Target: FAD assembly factor SdhE from Chromatiaceae (possibly a single domain of it): MDHATAHLSGSSAIDEEEKRRLRWSCRRGLLELEHLLGGFLDTGFERLSPAERQAFTALLAEDDQRLNDWFFGRSLPCDPQRRALIARILAEVSVLPPPADP

Starting nanobody (VHH), numbered sequentially along the chain: QVQLVESGGGLAKPGGSLRLSCVATGTLGNIIAWGWYRQAPGKDRELVAEINYAGTTKYADSVKGRFTISRDDAKNAVYLQMSDLKSEDTAVYYCNIELVSLARGRIVRDSYWGQGTRVTVSS

Computed backbone of the complex, before any changes:
């Protein structure tokens, strides 16, 4: 492998492809969760540390019912870091313009 | 339902210290911020200190360096350590929390307040 291959495949500059993959993972059966998670991906994800980005990716692997319960405030995850991430997502998306109504 | 109960107020001399406590009970969903506010007679309520979900703090200029806000997630409590007290710190101190939740396609922000605890600083 020469230098051109390292530039194309192993570079941190591939964040755009990862963001496209994550956006597919933000799709939900519940539109409210989809808009919330996609909004954070667009506005807050790049400010996350690598560990926090991994936590966001793991959060997207949870099922809709658990995410719904957490984001609607009906229950809390046991992990304090996950609780802080959910609070961050809600706080940062709450400053965005509201999506268009019908 | 959320209830906030403040304690720790009282009489102090200039240069003295007090520690305020606030315990939250009830359905505590996604809390994004805890705050201490104060209101002196005849004045508007003003922010004293705030600590957010990430541990970031903010202080009014008049108390910076003298007061410290902290929280204890295990007890659902926030504290205000007040040092080098001055007569202008005399006020009723209120605990506040901000909650956020997702409801009906939008972010809903709610705010809850305690009943207050009085701090008097005099010679």

All structures and binding outcomes here were predicted by computation, and none has been measured.

## Round 1: L102Y+R104N

Placed in the starting design, L102Y+R104N seemed inconsequential for predicted binding, and the baseline stayed as it was. L102, in the binder's CDR3, had packed against target E32 and F72 and shared a backbone hydrogen bond with F71. Tyrosine lost that bond but added packing on target L36 and F71 and a hydrogen bond to the backbone of E32. Binder R104 had bonded to target E32 through its backbone, whereas asparagine kept no lasting contact. Gains and losses may have cancelled.

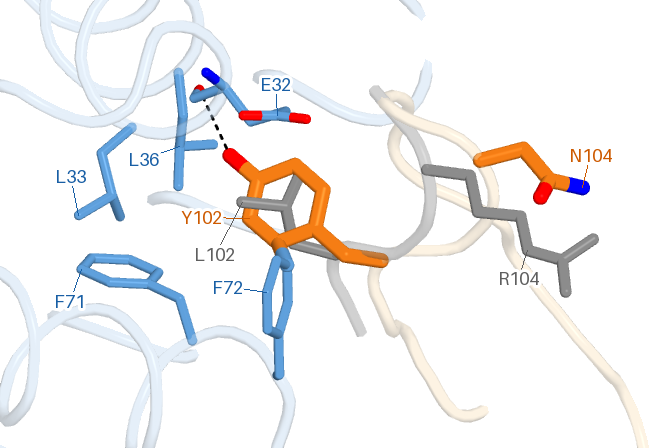
L102Y+R104N beside target E32, L33, L36, F71 and F72, with old side chains in gray, new ones in orange and target residues in blue. Throughout, dashed lines are the polar contacts of just the one model drawn; the text counts only contacts that most of the models share.

## Round 2: S101N+L102Q

In the S101N+L102Q variant, predicted recognition of the target was poorer. Binder S101, in CDR3, had only grazed target F71, F72 and L90, while L102 supplied the packing. The variant could not be placed reliably on the target. Two polar amides may have been a poor match for this largely nonpolar patch, but their effects could not be separated.

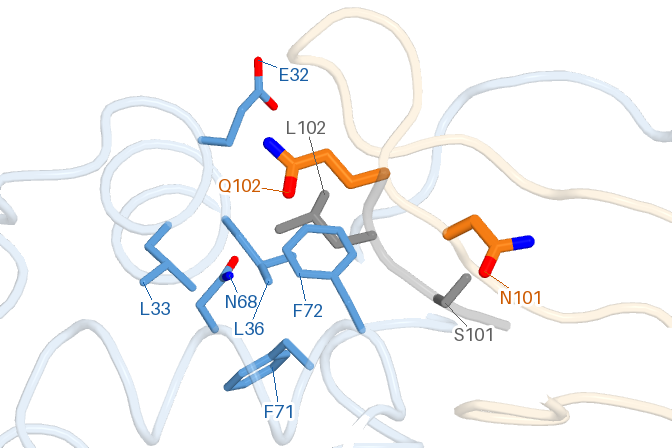
L102Q, from S101N+L102Q, with target E32, L33, L36, N68, F71 and F72.

## Round 3: L102K

L102K appeared to make little difference to predicted binding and was not kept. Lysine has a long aliphatic stem that could in principle replace leucine against target F72, and a charge that could complement target E32. The modelled pose was too uncertain to show either interaction.

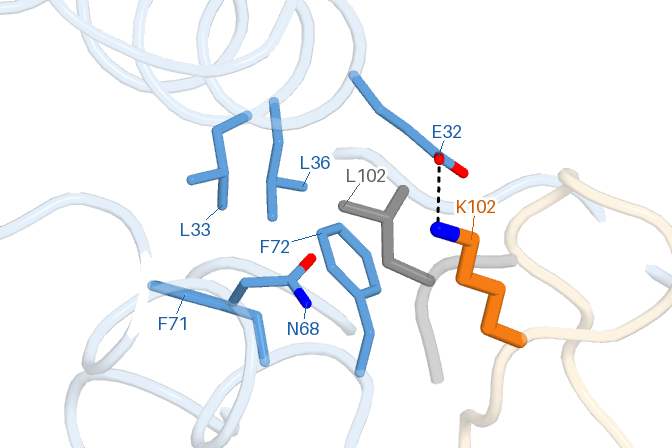
L102K with target E32, L33, L36, N68, F71 and F72.

## Round 4: Y53W

Y53W, when placed in the baseline, seemed unfavorable to predicted binding. Y53, in the binder's CDR2, had rested on A87 and R88 of a target helix. Tryptophan is bulkier and lacks the hydroxyl, and it may have fitted that surface less well, although no dependable pose emerged to check this.

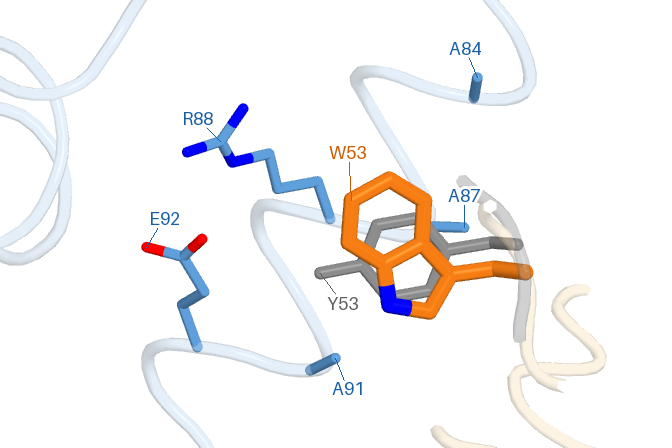
Y53W with target A84, A87, R88, A91 and E92.

## Round 5: Y53F

With Y53F, the binder was predicted to recognize the target less well. Phenylalanine retained the ring that had lain against target A87 and R88, yet the binder's placement became uncertain. Only the hydroxyl had been removed, which suggested that it mattered, although the baseline showed no hydrogen bond from it.

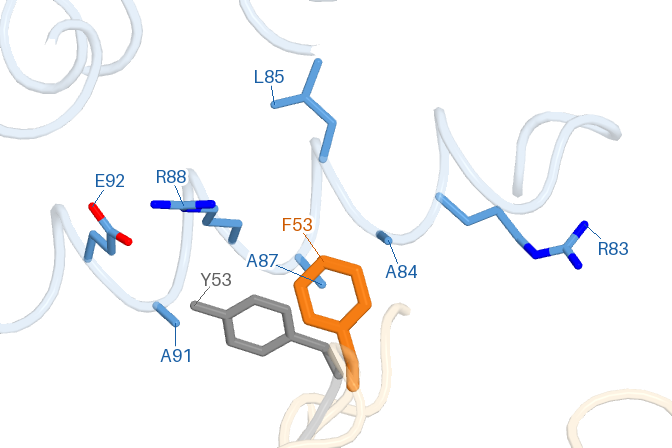
Y53F laid onto the baseline's pose, with target R83, A84, L85, A87, R88, A91 and E92.

## Round 6: L102F

L102F appeared detrimental to predicted binding. A ring might have been expected to suit target F71 and F72, but leucine's packing and backbone bond gave way to an unresolved pose. Size alone was an unlikely cause, since tyrosine had been tolerated here alongside R104N, and the contacts left the result unexplained.

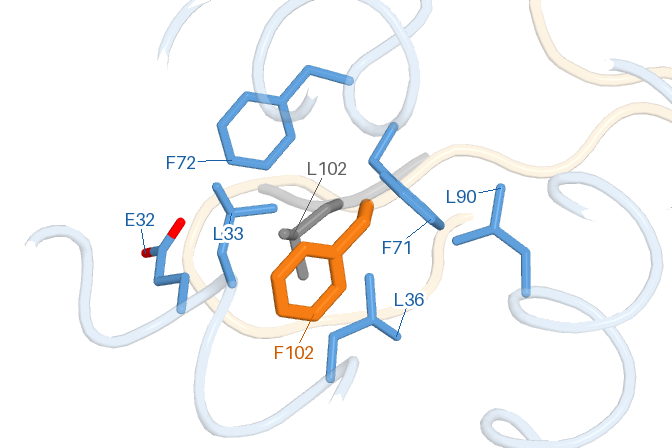
L102F with target E32, L33, L36, F71, F72 and L90.

## Round 7: Y53L

Y53L seemed to leave predicted binding about level with the baseline, and it was not carried forward. The binder adopted a different pose, in which leucine packed on target L76 and A87 instead of A87 and R88. The tie therefore did not show that leucine could do tyrosine's job in the original arrangement.

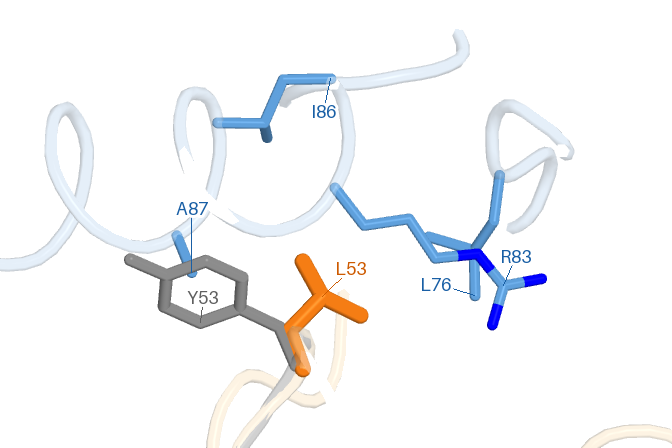
Y53L with the old binder laid onto the new pose, beside target L76, R83, I86 and A87.

## Round 8: Y53D

In the Y53D variant, modelled recognition of the target was poorer. Aspartate might have paired with target R88, but no trustworthy pose supported that. Its short, charged side chain probably could not replace the packing that tyrosine had provided on target A87 and R88.

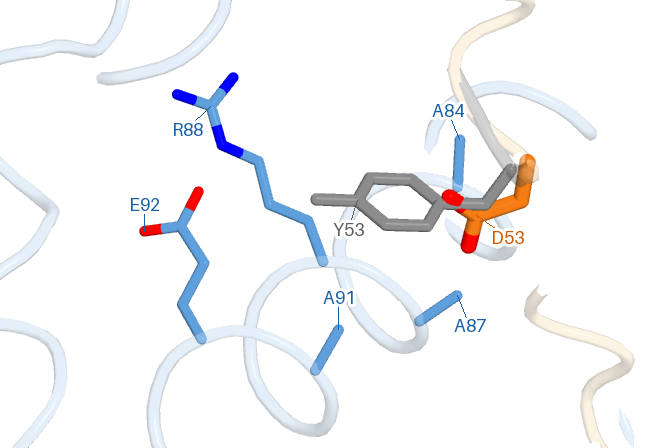
Y53D laid onto the baseline's pose, with target A84, A87, R88, A91 and E92.

## Round 9: G29Y

G29Y appeared highly beneficial to predicted binding and became the new baseline. G29, in the binder's CDR1, had only brushed target G73 and L76. Tyrosine packed on target G73, a loop residue whose lack of a side chain leaves backbone open to a flat ring.

The binder's framework also engaged: its D73 packed on target P80 and made a backbone hydrogen bond to R83, and its N76 bonded to R83 too. Binder I32 lost its packing on target A87. The large gain may thus have reflected a better seating of the whole binder as well as the ring's own contact.

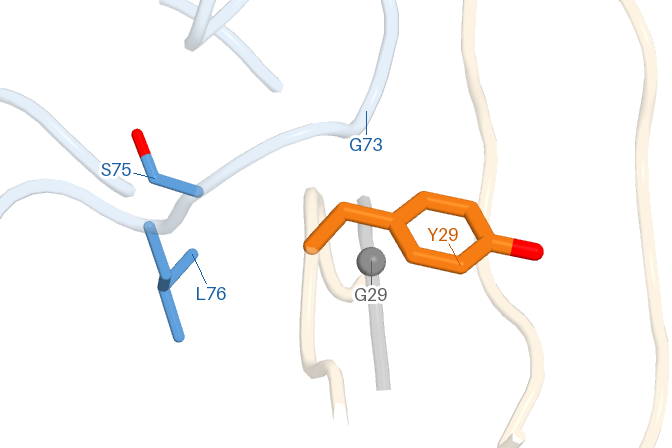
G29Y with target G73, S75 and L76.

## Round 10: Y53M

Y53M, when placed in the new baseline, seemed strongly unfavorable to predicted binding. Binder Y53 by now covered target A87, R88 and A91, and with methionine the complex could not be modelled with confidence. A flexible chain presumably made a poor substitute for the rigid, hydroxyl-tipped ring along this helix.

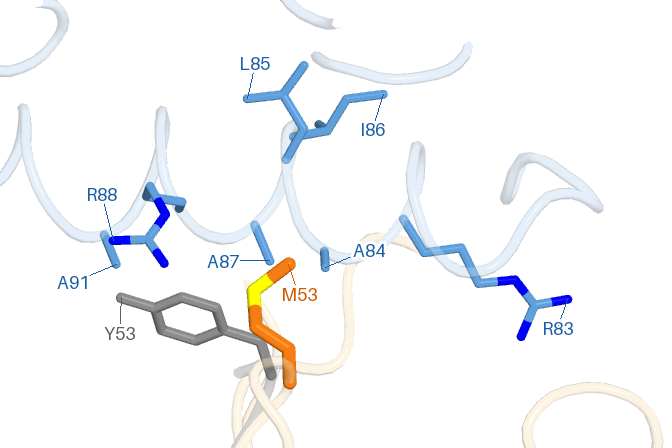
Y53M laid onto the baseline's pose, with target R83, A84, L85, I86, A87, R88 and A91.

## Round 11: G105W

In the G105W variant, predicted recognition of the target was better, and the change joined G29Y in the baseline. G105, in CDR3, had offered only a backbone hydrogen bond to target E32. Tryptophan still bonded to that residue and packed against target L31, E32, H35, P97 and P99. Binder L102 also gained packing on target L33 and F71. Histidine and proline rings make good partners for an indole, which probably helped by covering surface that glycine had left bare.

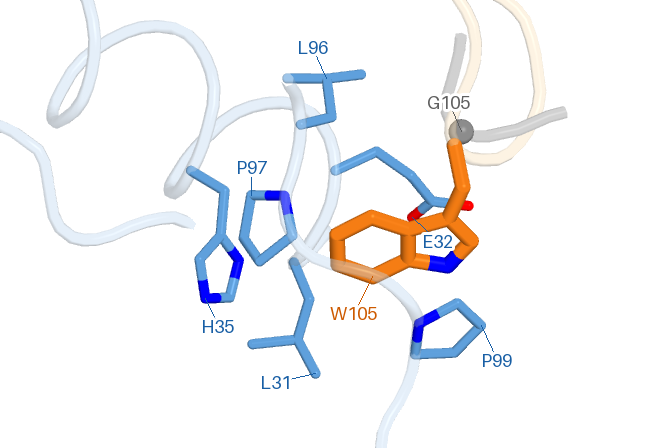
G105W with target L31, E32, H35, L96, P97 and P99.

## Round 12: S101N

S101N on its own appeared detrimental to predicted binding. Serine had come to pack on target F72, and asparagine did the same, so the differences lay elsewhere. Binder Y29 gained packing on target R74, S75 and L76, but three contacts disappeared: binder L28 with target L76, binder Y53 with target A91, and the backbone bond from binder D73 to target R83. The amide may have nudged the binder into a less favorable position.

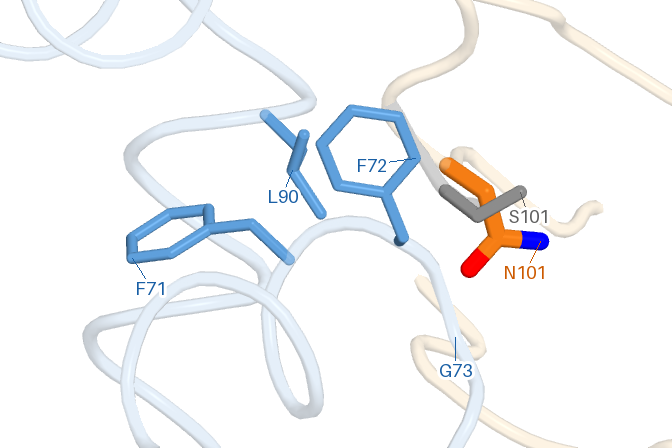
S101N with target F71, F72, G73 and L90.

## Round 13: I32E+S101R

I32E+S101R, when placed in the baseline, seemed favorable to predicted binding, and both changes were carried forward. At binder position 32, in CDR1, glutamate packed on target A91 as isoleucine had. At position 101, arginine kept the contact with target F72 and extended to G73, plausibly because its long chain could lie along the loop. Neither new charge showed a salt bridge, and neither change was tested alone, so the credit belonged to the pair.

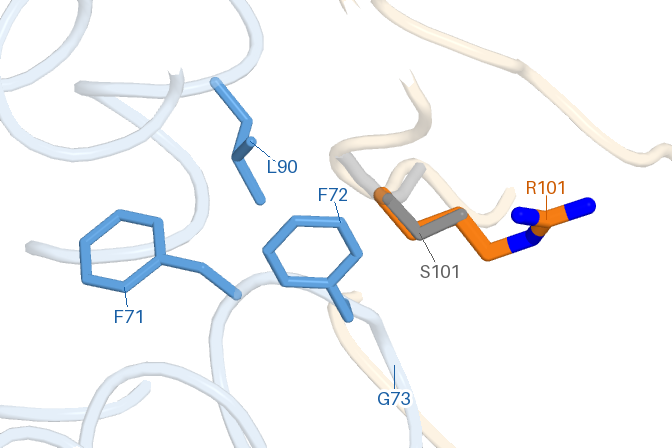
S101R, from I32E+S101R, with target F71, F72, G73 and L90.

## Round 14: L102A+R104L

The L102A+R104L variant was predicted to recognize the target less well. Binder L102 had been packing on target E32, L33, L36, F71 and F72. Alanine preserved the backbone bond to F71 but packed only on F72. At position 104, both arginine and leucine made only glancing contact, and binder L28 lost its hold on target L76. The lost packing at 102 was a likely contributor, though the paired changes left this open.

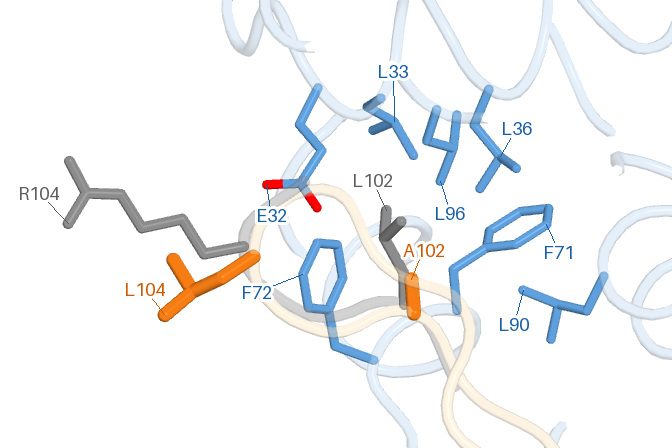
L102A+R104L with target E32, L33, L36, F71, F72, L90 and L96.

## Round 15: L102V

L102V appeared to weaken predicted binding. Valine kept the backbone bond to target F71 and packed on F71 and F72, but no longer reached target E32, L33 or L36. Elsewhere, the binder's own E32 lost contact with target A91, and binder Y53 lost a hydrogen bond it had acquired with target E92. As with alanine, the side chain seemed too short to span the site.

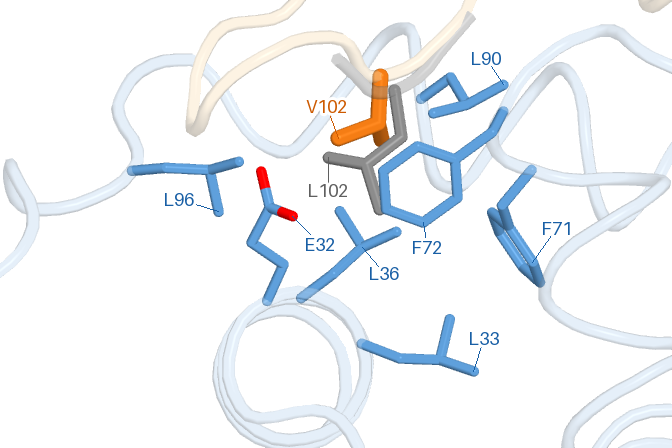
L102V with target E32, L33, L36, F71, F72, L90 and L96.

## Round 16: Y53S+R101P

Y53S+R101P seemed strongly unfavorable to predicted binding. Binder Y53 had packed on target A87, R88, A91 and E92 and bonded to E92, while R101 had covered target F72 and G73. The variant had no credible pose. Serine removed the ring, and proline constrained the backbone just before L102, so either or both could have been responsible.

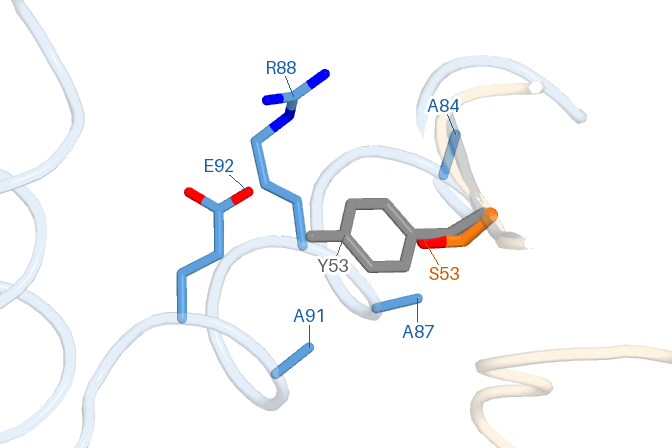
Y53S, from Y53S+R101P, laid onto the baseline's pose, with target A84, A87, R88, A91 and E92.

## Round 17: W105L

In the W105L variant, predicted recognition of the target was poorer. Leucine still packed on target E32 and P99, but lost tryptophan's contacts with L31, H35 and P97 and its backbone bond to E32. Together with the glycine comparison, this suggested that the site rewarded a broad ring more than a smaller nonpolar group.

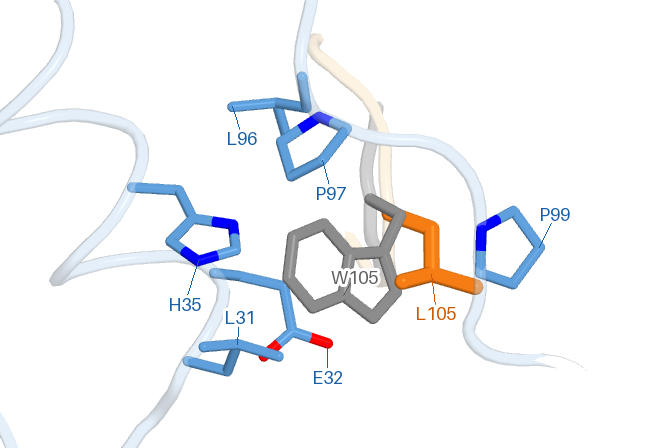
W105L with target L31, E32, H35, L96, P97 and P99.

## What the predictions favored

The best design came from round 13 and carried G29Y+I32E+S101R+G105W. It had a confidently modelled interface and far better predicted binding than the start.

Final sequence: QVQLVESGGGLAKPGGSLRLSCVATGTLYNIEAWGWYRQAPGKDRELVAEINYAGTTKYADSVKGRFTISRDDAKNAVYLQMSDLKSEDTAVYYCNIELVRLARWRIVRDSYWGQGTRVTVSS

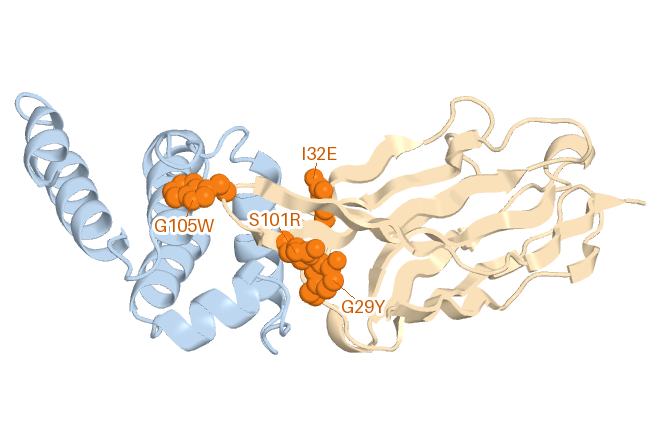
The whole final complex, with the target in pale blue, the binder in pale orange and side chains that differ from the start as orange spheres.

The predictions favored aromatic side chains at three binder positions: Y29 against the target loop at G73, Y53 along the helix from A87 to E92, and W105 between target L31, E32 and H35 and prolines P97 and P99. They also favored leucine at 102, reaching target E32, L33, L36, F71 and F72 while its backbone bonded to F71. Binder E32 and R101 were favored as a pair.

Supporting contacts, never varied directly, came from binder L28 on target L76, N30 bonding to the backbone of target W70, N30 and V100 on target L90, and framework D73 and N76 at target R83.

The predictions argued against short side chains or phenylalanine at 102, asparagine at 101, and a smaller residue at 105. They also favored leaving Y53 in place, since its only replacement to hold level, leucine, did so in a different pose.